Designing an antibody Fv against EMBRYO DEFECTIVE 1674-like

The target was the protein EMBRYO DEFECTIVE 1674-like from Solanoideae: MAEANSFTLSSSFLKQVYLYDWWLIKADIGDGSKRLGVGGFTAKERPDGRVFHSTTIAKRRDTTTLVTVDGITILLSGFINRCRTLQNGFSSEVLKLF

The starting Fv, numbered sequentially along each chain: VH: QVQLQESGPGLVKPSETLSLTCTVSGGSKILFFKYWGWIRQPPGKGLEWIGSIFSSDRTSYNPSLKSRVTISVDTSKNQFSLKMNSMTAADTAVYYCARIDNFYFGGSSGFSTDYLQYWGQGTLVTVSS VL: QSALTQPPSVSGAPGQRVAISCTGSSANIGGGNAVHWYQQLPRTAPKLLIYGNDKRPSGVPDRFSGSQSGTSASLVITGLQPEDEADYFCQSDDSRDYSIVFGTGTKVTVL

A model of the two together, with the target as the first chain:
């Protein structure tokens, strides 16, 4: 059986998170401005009743690995969900970077 | 404005399958990118979440009901449905459909927490011989 | 089946303050999951009253307020009015199986 995400809820304890069917978000940083973030499901095969949303992406280590400003490593699985990303207000030009 | 309307039989015999449909209207379209859920309430009692569906193919079910519940979407009709097998008198309740929205705290990464933004009017389903 | 615990009933005279507790555990409210509240008037569907612990949707009067601390949450109604007579339910998420979990419900009676 493939291992599902075992991280508990609380960003201060998370080291890494796998995201499936993932998309881009405009993360609210609390001052009215928005920064690039990512959302997705944390399980591939099992229904997940919750979406995980990141805060601001601090850096991209490679094509499938992002690091958030709160220190979480995001491991992306599969292709970006284009429809969800576009509906979040991103352009098709941004999609080419992923 | 988004509106939800339940439809289906008001009377079901024991052991048979309940089939309910929720029709979504009043929006520009579309069941995508939100959770859609079913909740029930036995007369005079509390609320019980039955299950939810996201994006037509990801489901989550109340563990106590999971073995006999199926939720599905028909995007061409802007509808989602509940099937519940092996009905008993204990399943007599008002059944609600709802749109489930995600909440998350700003400023940090985390899981969304879900709330029921819009509710249908409810439909009473009685299980009786 | 696990539920969040609420008092079965509370009452108050018009103009008074009532508070409704919602008690959970480390598996739900105490796990950092937000608490939401619903008002159910007699013979009607529930309606969202508070979400995200303390946020009011458009159209909800500011005499309704919510808060969360530890494994519990509270809904406070100030300036109690006759139309506030209803059932109130809290709701959160279970961190272990991601279920939506409702409270047992509280009937508010206006004297």

All structures and binding outcomes described here were computed rather than measured.

1. Light-chain D93Y, in CDR-L3, gave a better predicted binder. Asp93 had formed a salt bridge with Arg50 in a target loop; Tyr93 packed against that arginine instead, displacing light-chain Tyr98 as a packing partner. An aromatic ring can cover arginine's flat, charged end, which may have been worth more than the ion pair. This variant became the reference, the design on which further replacements were made and judged.

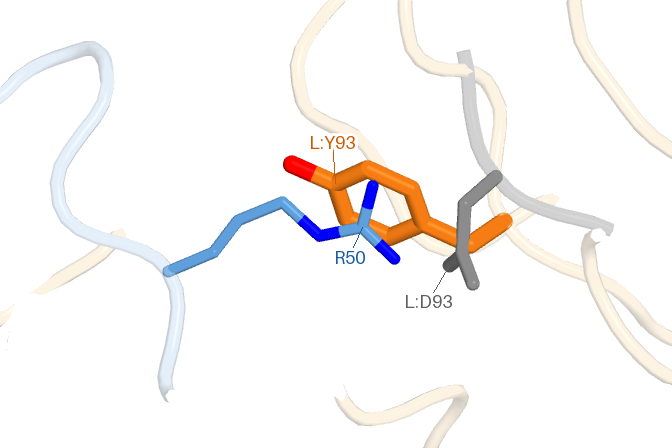
Light-chain D93Y beside target Arg50, with the old side chain gray, the new one orange and target residues blue. Each close-up shows one of several predicted models, with close polar atoms joined by dashes; the text counts only contacts that most of the models share.

2. Heavy-chain F111I, in CDR-H3, was predicted to be strongly deleterious. Phe111 had nestled among target Phe7, Thr42, Arg50 and Phe52, whereas the variant could not be placed on the target with confidence. Isoleucine is also hydrophobic, so the site probably needed the size and flatness of the ring.

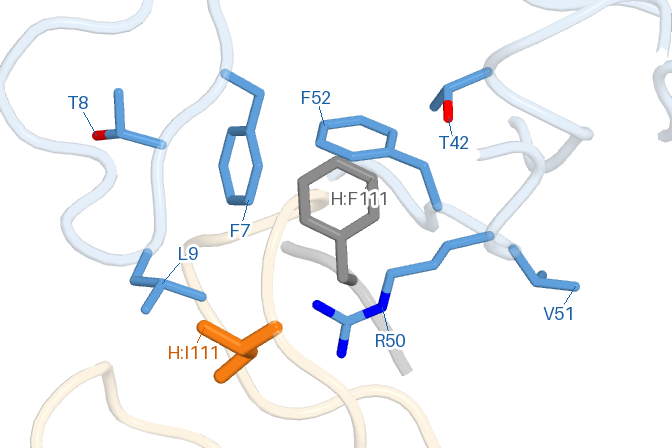
Heavy-chain F111I laid onto the earlier pose, near target Phe7, Thr42, Arg50 and Phe52.

3. Heavy-chain N102E and G106P (CDR-H3), with light-chain G31A (CDR-L1), outperformed the reference in silico. Pro106 packed against target Asp28, which glycine had only grazed, and may have stiffened the loop. Ala31 made a backbone hydrogen bond with target Ser10, where Gly31 had just brushed Leu9. Glu102 came lightly against target Val51 and His53, while heavy-chain Tyr104 lost a hydrogen bond to His53. No single replacement could be credited, and all three entered the reference.

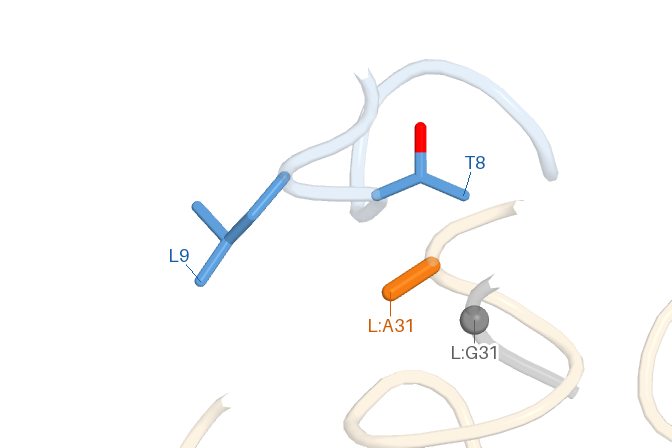
Light-chain G31A near target Thr8 and Leu9.

4. Heavy-chain S112A, in CDR-H3, was predicted to be neutral. Both residues used their backbone to hydrogen-bond with target Arg50 and Val51, so the hydroxyl appeared dispensable. Salt bridges formed elsewhere, from heavy-chain Arg58 to target Asp21 and from Glu102 to target Arg84, without improving the outcome. The reference kept serine.

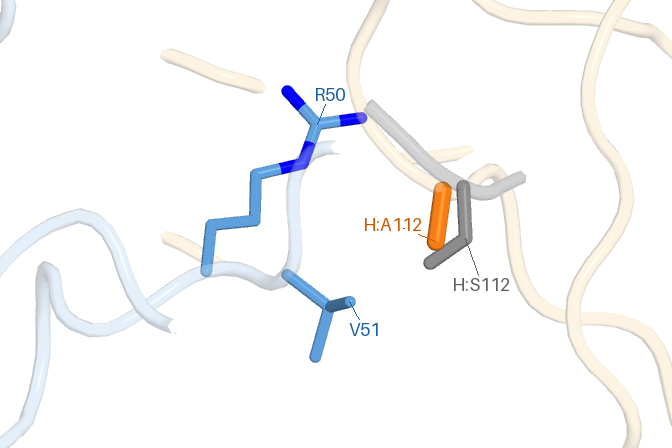
Heavy-chain S112A beside target Arg50 and Val51.

5. The predicted effect of heavy-chain F32G (CDR-H1), F54Y (CDR-H2), Y104S and S108K (both CDR-H3) was positive. Gly32 hydrogen-bonded through its backbone to target Gln87, a helix residue that Phe32 had scarcely reached. Phe54 had packed on target Arg84; Tyr54 hydrogen-bonded to it and packed on Phe41. Ser104 gave up tyrosine's packing on target Val51 but hydrogen-bonded to His53, while Lys108 remained peripheral. Heavy-chain Arg58 also gained bonds to target Asp21 and Ala43, and Glu102 to His53. Better polar pairing plausibly contributed, and the four replacements together formed the new reference.

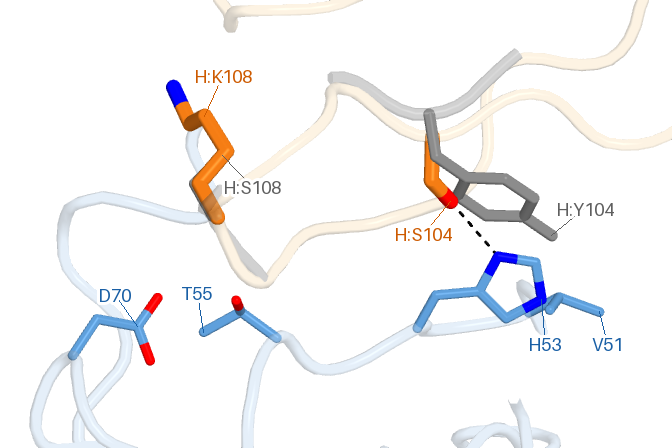
Heavy-chain S108K and Y104S near target Val51, His53, Thr55 and Asp70.

6. Heavy-chain T59Q, in CDR-H2, left predicted binding about the same. Both side chains only skimmed target loop residues Arg46 and Pro47, so the longer amide apparently found no useful partner. It was not kept.

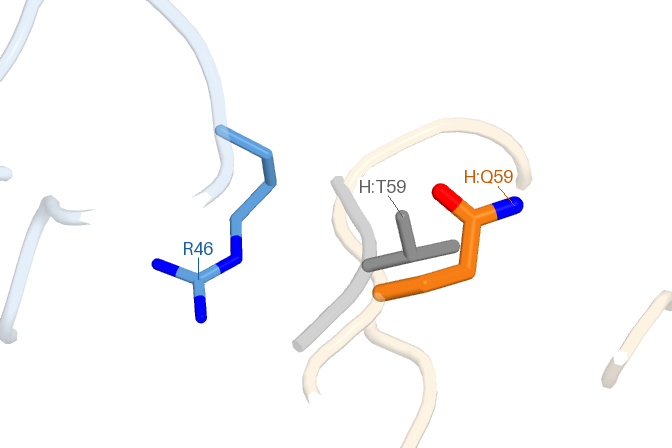
Heavy-chain T59Q near target Arg46.

7. Heavy-chain F33S (CDR-H1) and F111L, with light-chain Y93L and S95T (CDR-L3), produced a poorer predicted binder. Phe33 had covered target Cys83, Arg84 and Gln87; serine hydrogen-bonded to Gln87 but packed only on Arg84. Leu111 retained just target Phe52 from the ring's broad contact. Leu93 hardly reached target Arg50, Thr95 lost serine's hold on Leu9 and Arg50, and the pose shifted. Removing so much aromatic surface was a likely cause, though the individual effects could not be separated.

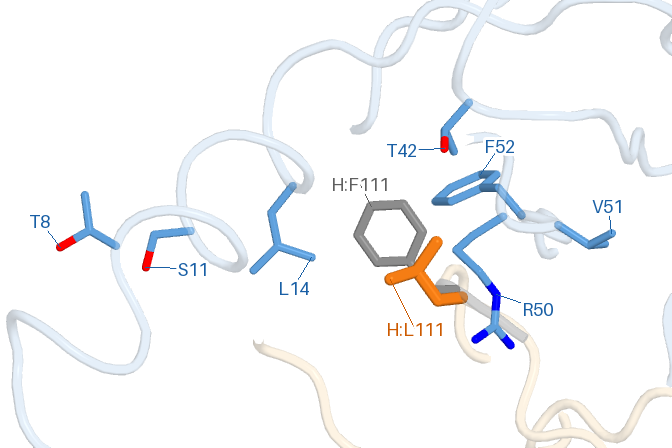
Heavy-chain F111L among target Ser11, Leu14, Thr42, Arg50 and Phe52.

8. Heavy-chain E102I and S109P (CDR-H3), with light-chain A31V, underperformed badly in silico. Ile102 still packed on target Val51 but could not reproduce glutamate's hydrogen bond to His53 or its salt bridge with Arg84. Ser109 had hydrogen-bonded to target Asp70 and the Thr55 backbone. Proline, which has neither a hydroxyl nor a backbone NH, lost these bonds, and the nearby loop let go of target Asp28. Val31 stayed marginal, so the heavy-chain changes were the likelier cause.

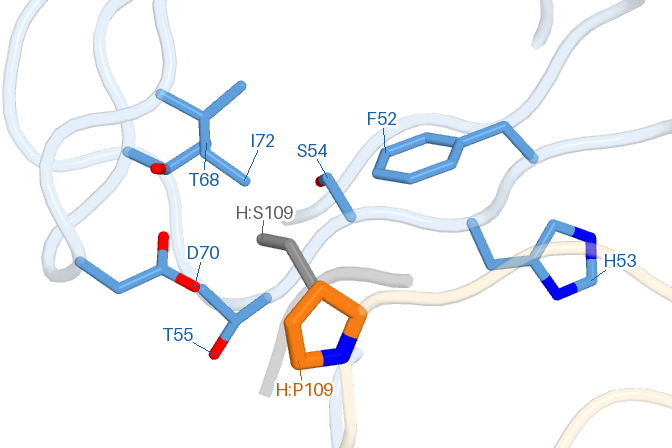
Heavy-chain S109P near target Phe52, Ser54, Thr55 and Asp70.

9. For light-chain R96S, in CDR-L3, the predicted effect was negligible. Arg96 had only brushed target Leu9 and serine made no lasting contact, suggesting that little depended on this side chain. The reference was unchanged.

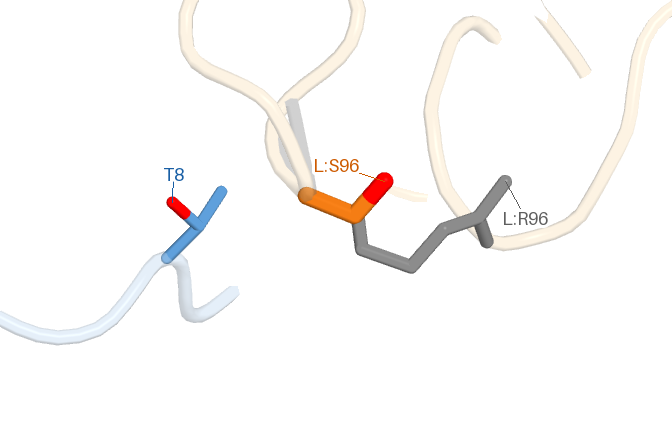
Light-chain R96S near target Thr8.

10. A variant with heavy-chain F33W, R58D (CDR-H2) and G107S (CDR-H3), plus light-chain A31S, was expected to be a weaker binder. Trp33 covered the same helix residues as phenylalanine. Arg58 had paired with target Asp21, packed on Phe41 and bonded to the Ala43 backbone; aspartate exchanged all this for packing and a salt bridge with Arg46. Ser107 lost glycine's backbone bond with target Asp28, while Ser31 gained a bond to the Thr8 backbone. The new interactions apparently did not repay the losses, which included heavy-chain Glu102's contact with target His53.

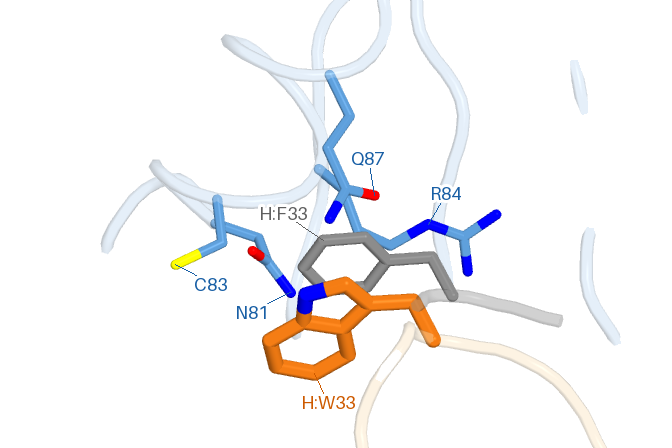
Heavy-chain F33W against target Asn81, Cys83, Arg84 and Gln87.

11. Heavy-chain D57G, in CDR-H2, performed much like the reference in silico and was not adopted. Neither residue held the target steadily. Neighbouring Arg58 lost its salt bridge with target Asp21, which suggested that this bridge alone mattered little.

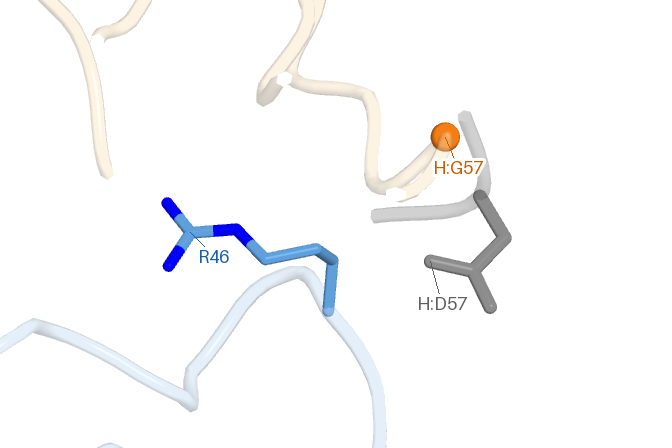
Heavy-chain D57G near target Arg46.

12. Heavy-chain G107K and G110L (CDR-H3), with light-chain A31G, had a strongly negative predicted effect. Lys107 lost the backbone bond with target Asp28, and heavy-chain Pro106 stopped packing there. Leu110 preserved glycine's backbone bond with target His53, while Gly31 lost alanine's faint contacts. Glycines allow tight turns and close approach, so bulky side chains may have distorted the loop, although neither was tested alone.

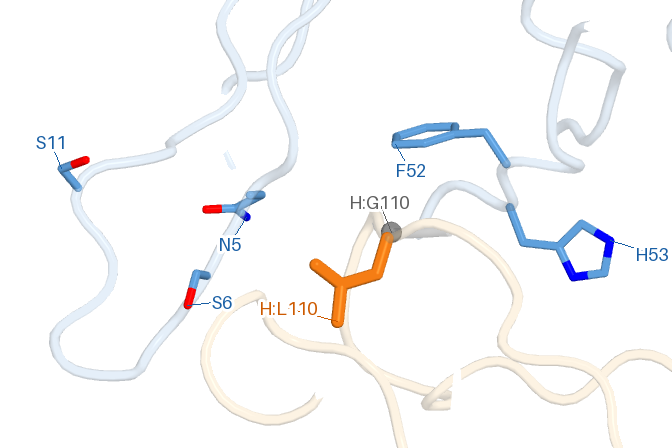
Heavy-chain G110L near target Ser11, Phe52 and His53.

13. Heavy-chain F33T and S109R, with light-chain N33L (CDR-L1), gave a far poorer predicted binder. Thr33 retained only Arg84 on the target helix, and Leu33 lost asparagine's hydrogen bond to target Arg50. Arg109 formed a salt bridge with target Asp70 and packed on Ile72, but gave up serine's hydrogen bonds to Thr55 and Asp70. Matching the target's charge was not enough to rescue this combination.

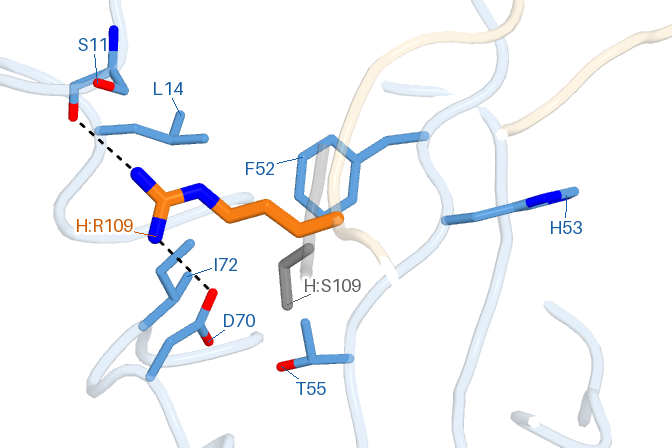
Heavy-chain S109R near target Phe52, Thr55, Asp70 and Ile72.

14. Heavy-chain G107A and S109D, with light-chain Y93D, were together predicted to be highly deleterious. Ala107 kept the backbone bond with target Asp28 and added packing on Ile29. Asp109 hydrogen-bonded to target Thr55 and Thr68, but placed a negative charge beside Asp70, serine's former partner. Asp93 lost tyrosine's packing on target Arg50 without recovering the original salt bridge. Charge repulsion and the missing ring probably both contributed.

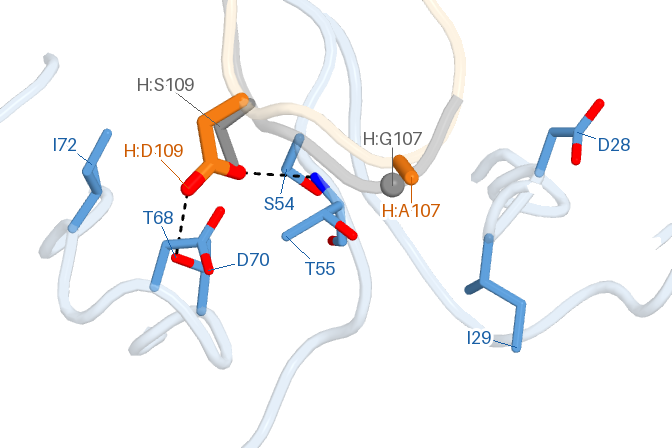
Heavy-chain S109D and G107A near target Asp28, Ile29, Thr55, Thr68 and Asp70.

15. Heavy-chain S112A, now made on the current reference, was again predicted to be neutral. Alanine matched serine's backbone bonds with target Arg50 and Val51 and its packing on Val51, supporting a mainly backbone role. Serine stayed.

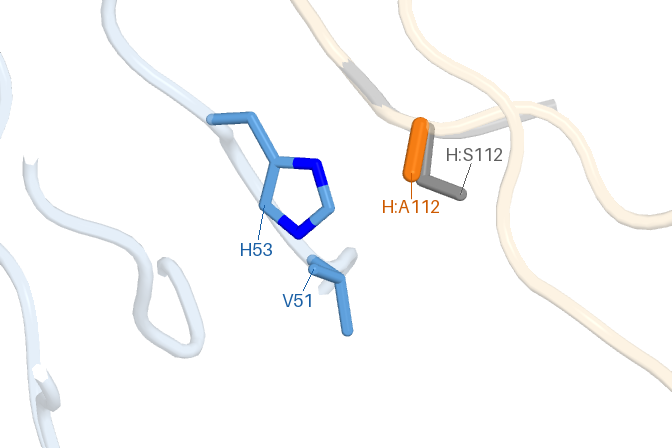
Heavy-chain S112A beside target Val51 and His53.

16. With heavy-chain S109L alone, the Fv was expected to be a much weaker binder. Leucine packed on target Ser54 and Thr55 but lost the hydrogen bonds to Thr55 and Asp70, along with the packing on Phe52. This isolated the importance of position 109. Together with the proline, arginine and aspartate variants, it suggested a site suited to a small, uncharged hydrogen-bond donor.

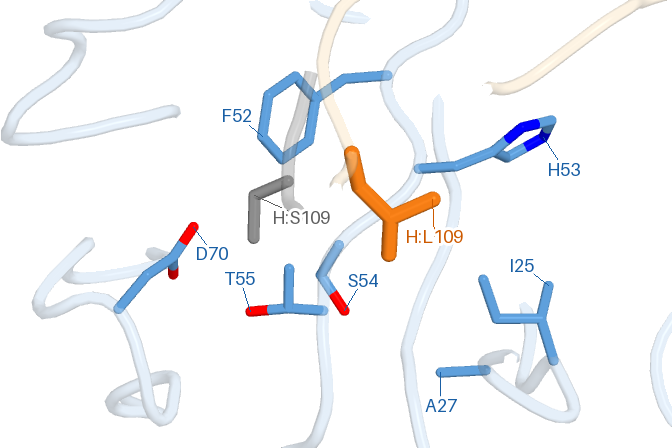
Heavy-chain S109L near target Phe52, Ser54, Thr55 and Asp70.

17. Light-chain Y98T, in CDR-L3, was neither a better nor a poorer predicted binder. Tyr98 had packed on target Asp48, and threonine packed on Arg50 in the same loop. One contact seemingly made up for the other, and the reference stood.

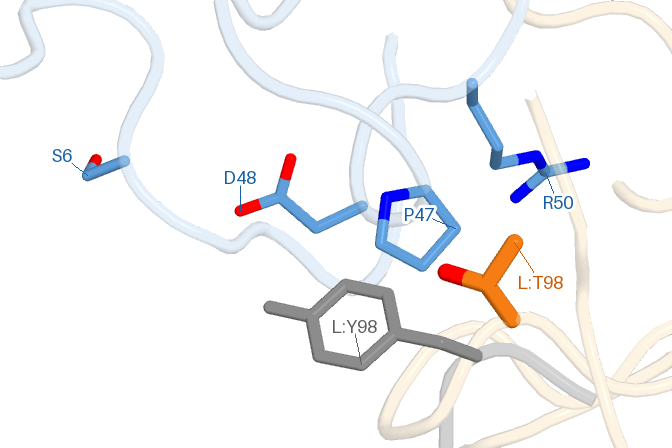
Light-chain Y98T near target Pro47, Asp48 and Arg50.

The best design was variant 5, a far better predicted binder than the start, with a confidently modelled interface. It carried heavy-chain F32G, F54Y, N102E, Y104S, G106P and S108K, and light-chain G31A and D93Y.

Its sequence: VH: QVQLQESGPGLVKPSETLSLTCTVSGGSKILGFKYWGWIRQPPGKGLEWIGSIYSSDRTSYNPSLKSRVTISVDTSKNQFSLKMNSMTAADTAVYYCARIDEFSFPGKSGFSTDYLQYWGQGTLVTVSS VL: QSALTQPPSVSGAPGQRVAISCTGSSANIGAGNAVHWYQQLPRTAPKLLIYGNDKRPSGVPDRFSGSQSGTSASLVITGLQPEDEADYFCQSYDSRDYSIVFGTGTKVTVL

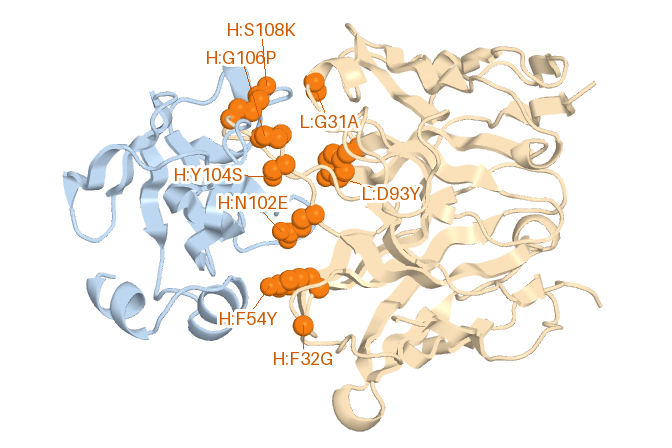
The final complex, with the target pale blue, the binder pale orange and side chains that differ from the start as orange spheres.

For this target, the predictions favored a CDR-H3 lying along the Val51 to Ser54 strand, held by backbone bonds from heavy-chain Gly110 and Ser112. The clearest side-chain needs were an aromatic ring at heavy-chain 111, against target Thr42, Arg50 and Phe52, and a small hydroxyl-bearing residue at 109, facing Thr55 and Asp70. Target Arg50 was better served by tyrosine than by aspartate at light-chain 93.

Evidence from combined replacements was less direct. It favored heavy-chain Phe33 and Tyr54 at the target's Arg84 helix, Glu102 and Ser104 as polar partners for His53, Pro106 and Gly107 beside Asp28, and Arg58 near Phe41. Light-chain Asn33 and Ser95 supplied hydrogen bonds to target Arg50. Heavy-chain 57, 59 and 112 and light-chain 96 and 98 tolerated the replacements tried. The predictions argued against aliphatic residues at heavy-chain 111, against bulk, charge or proline at 109 and, more tentatively, against large side chains in place of Gly107 and Gly110.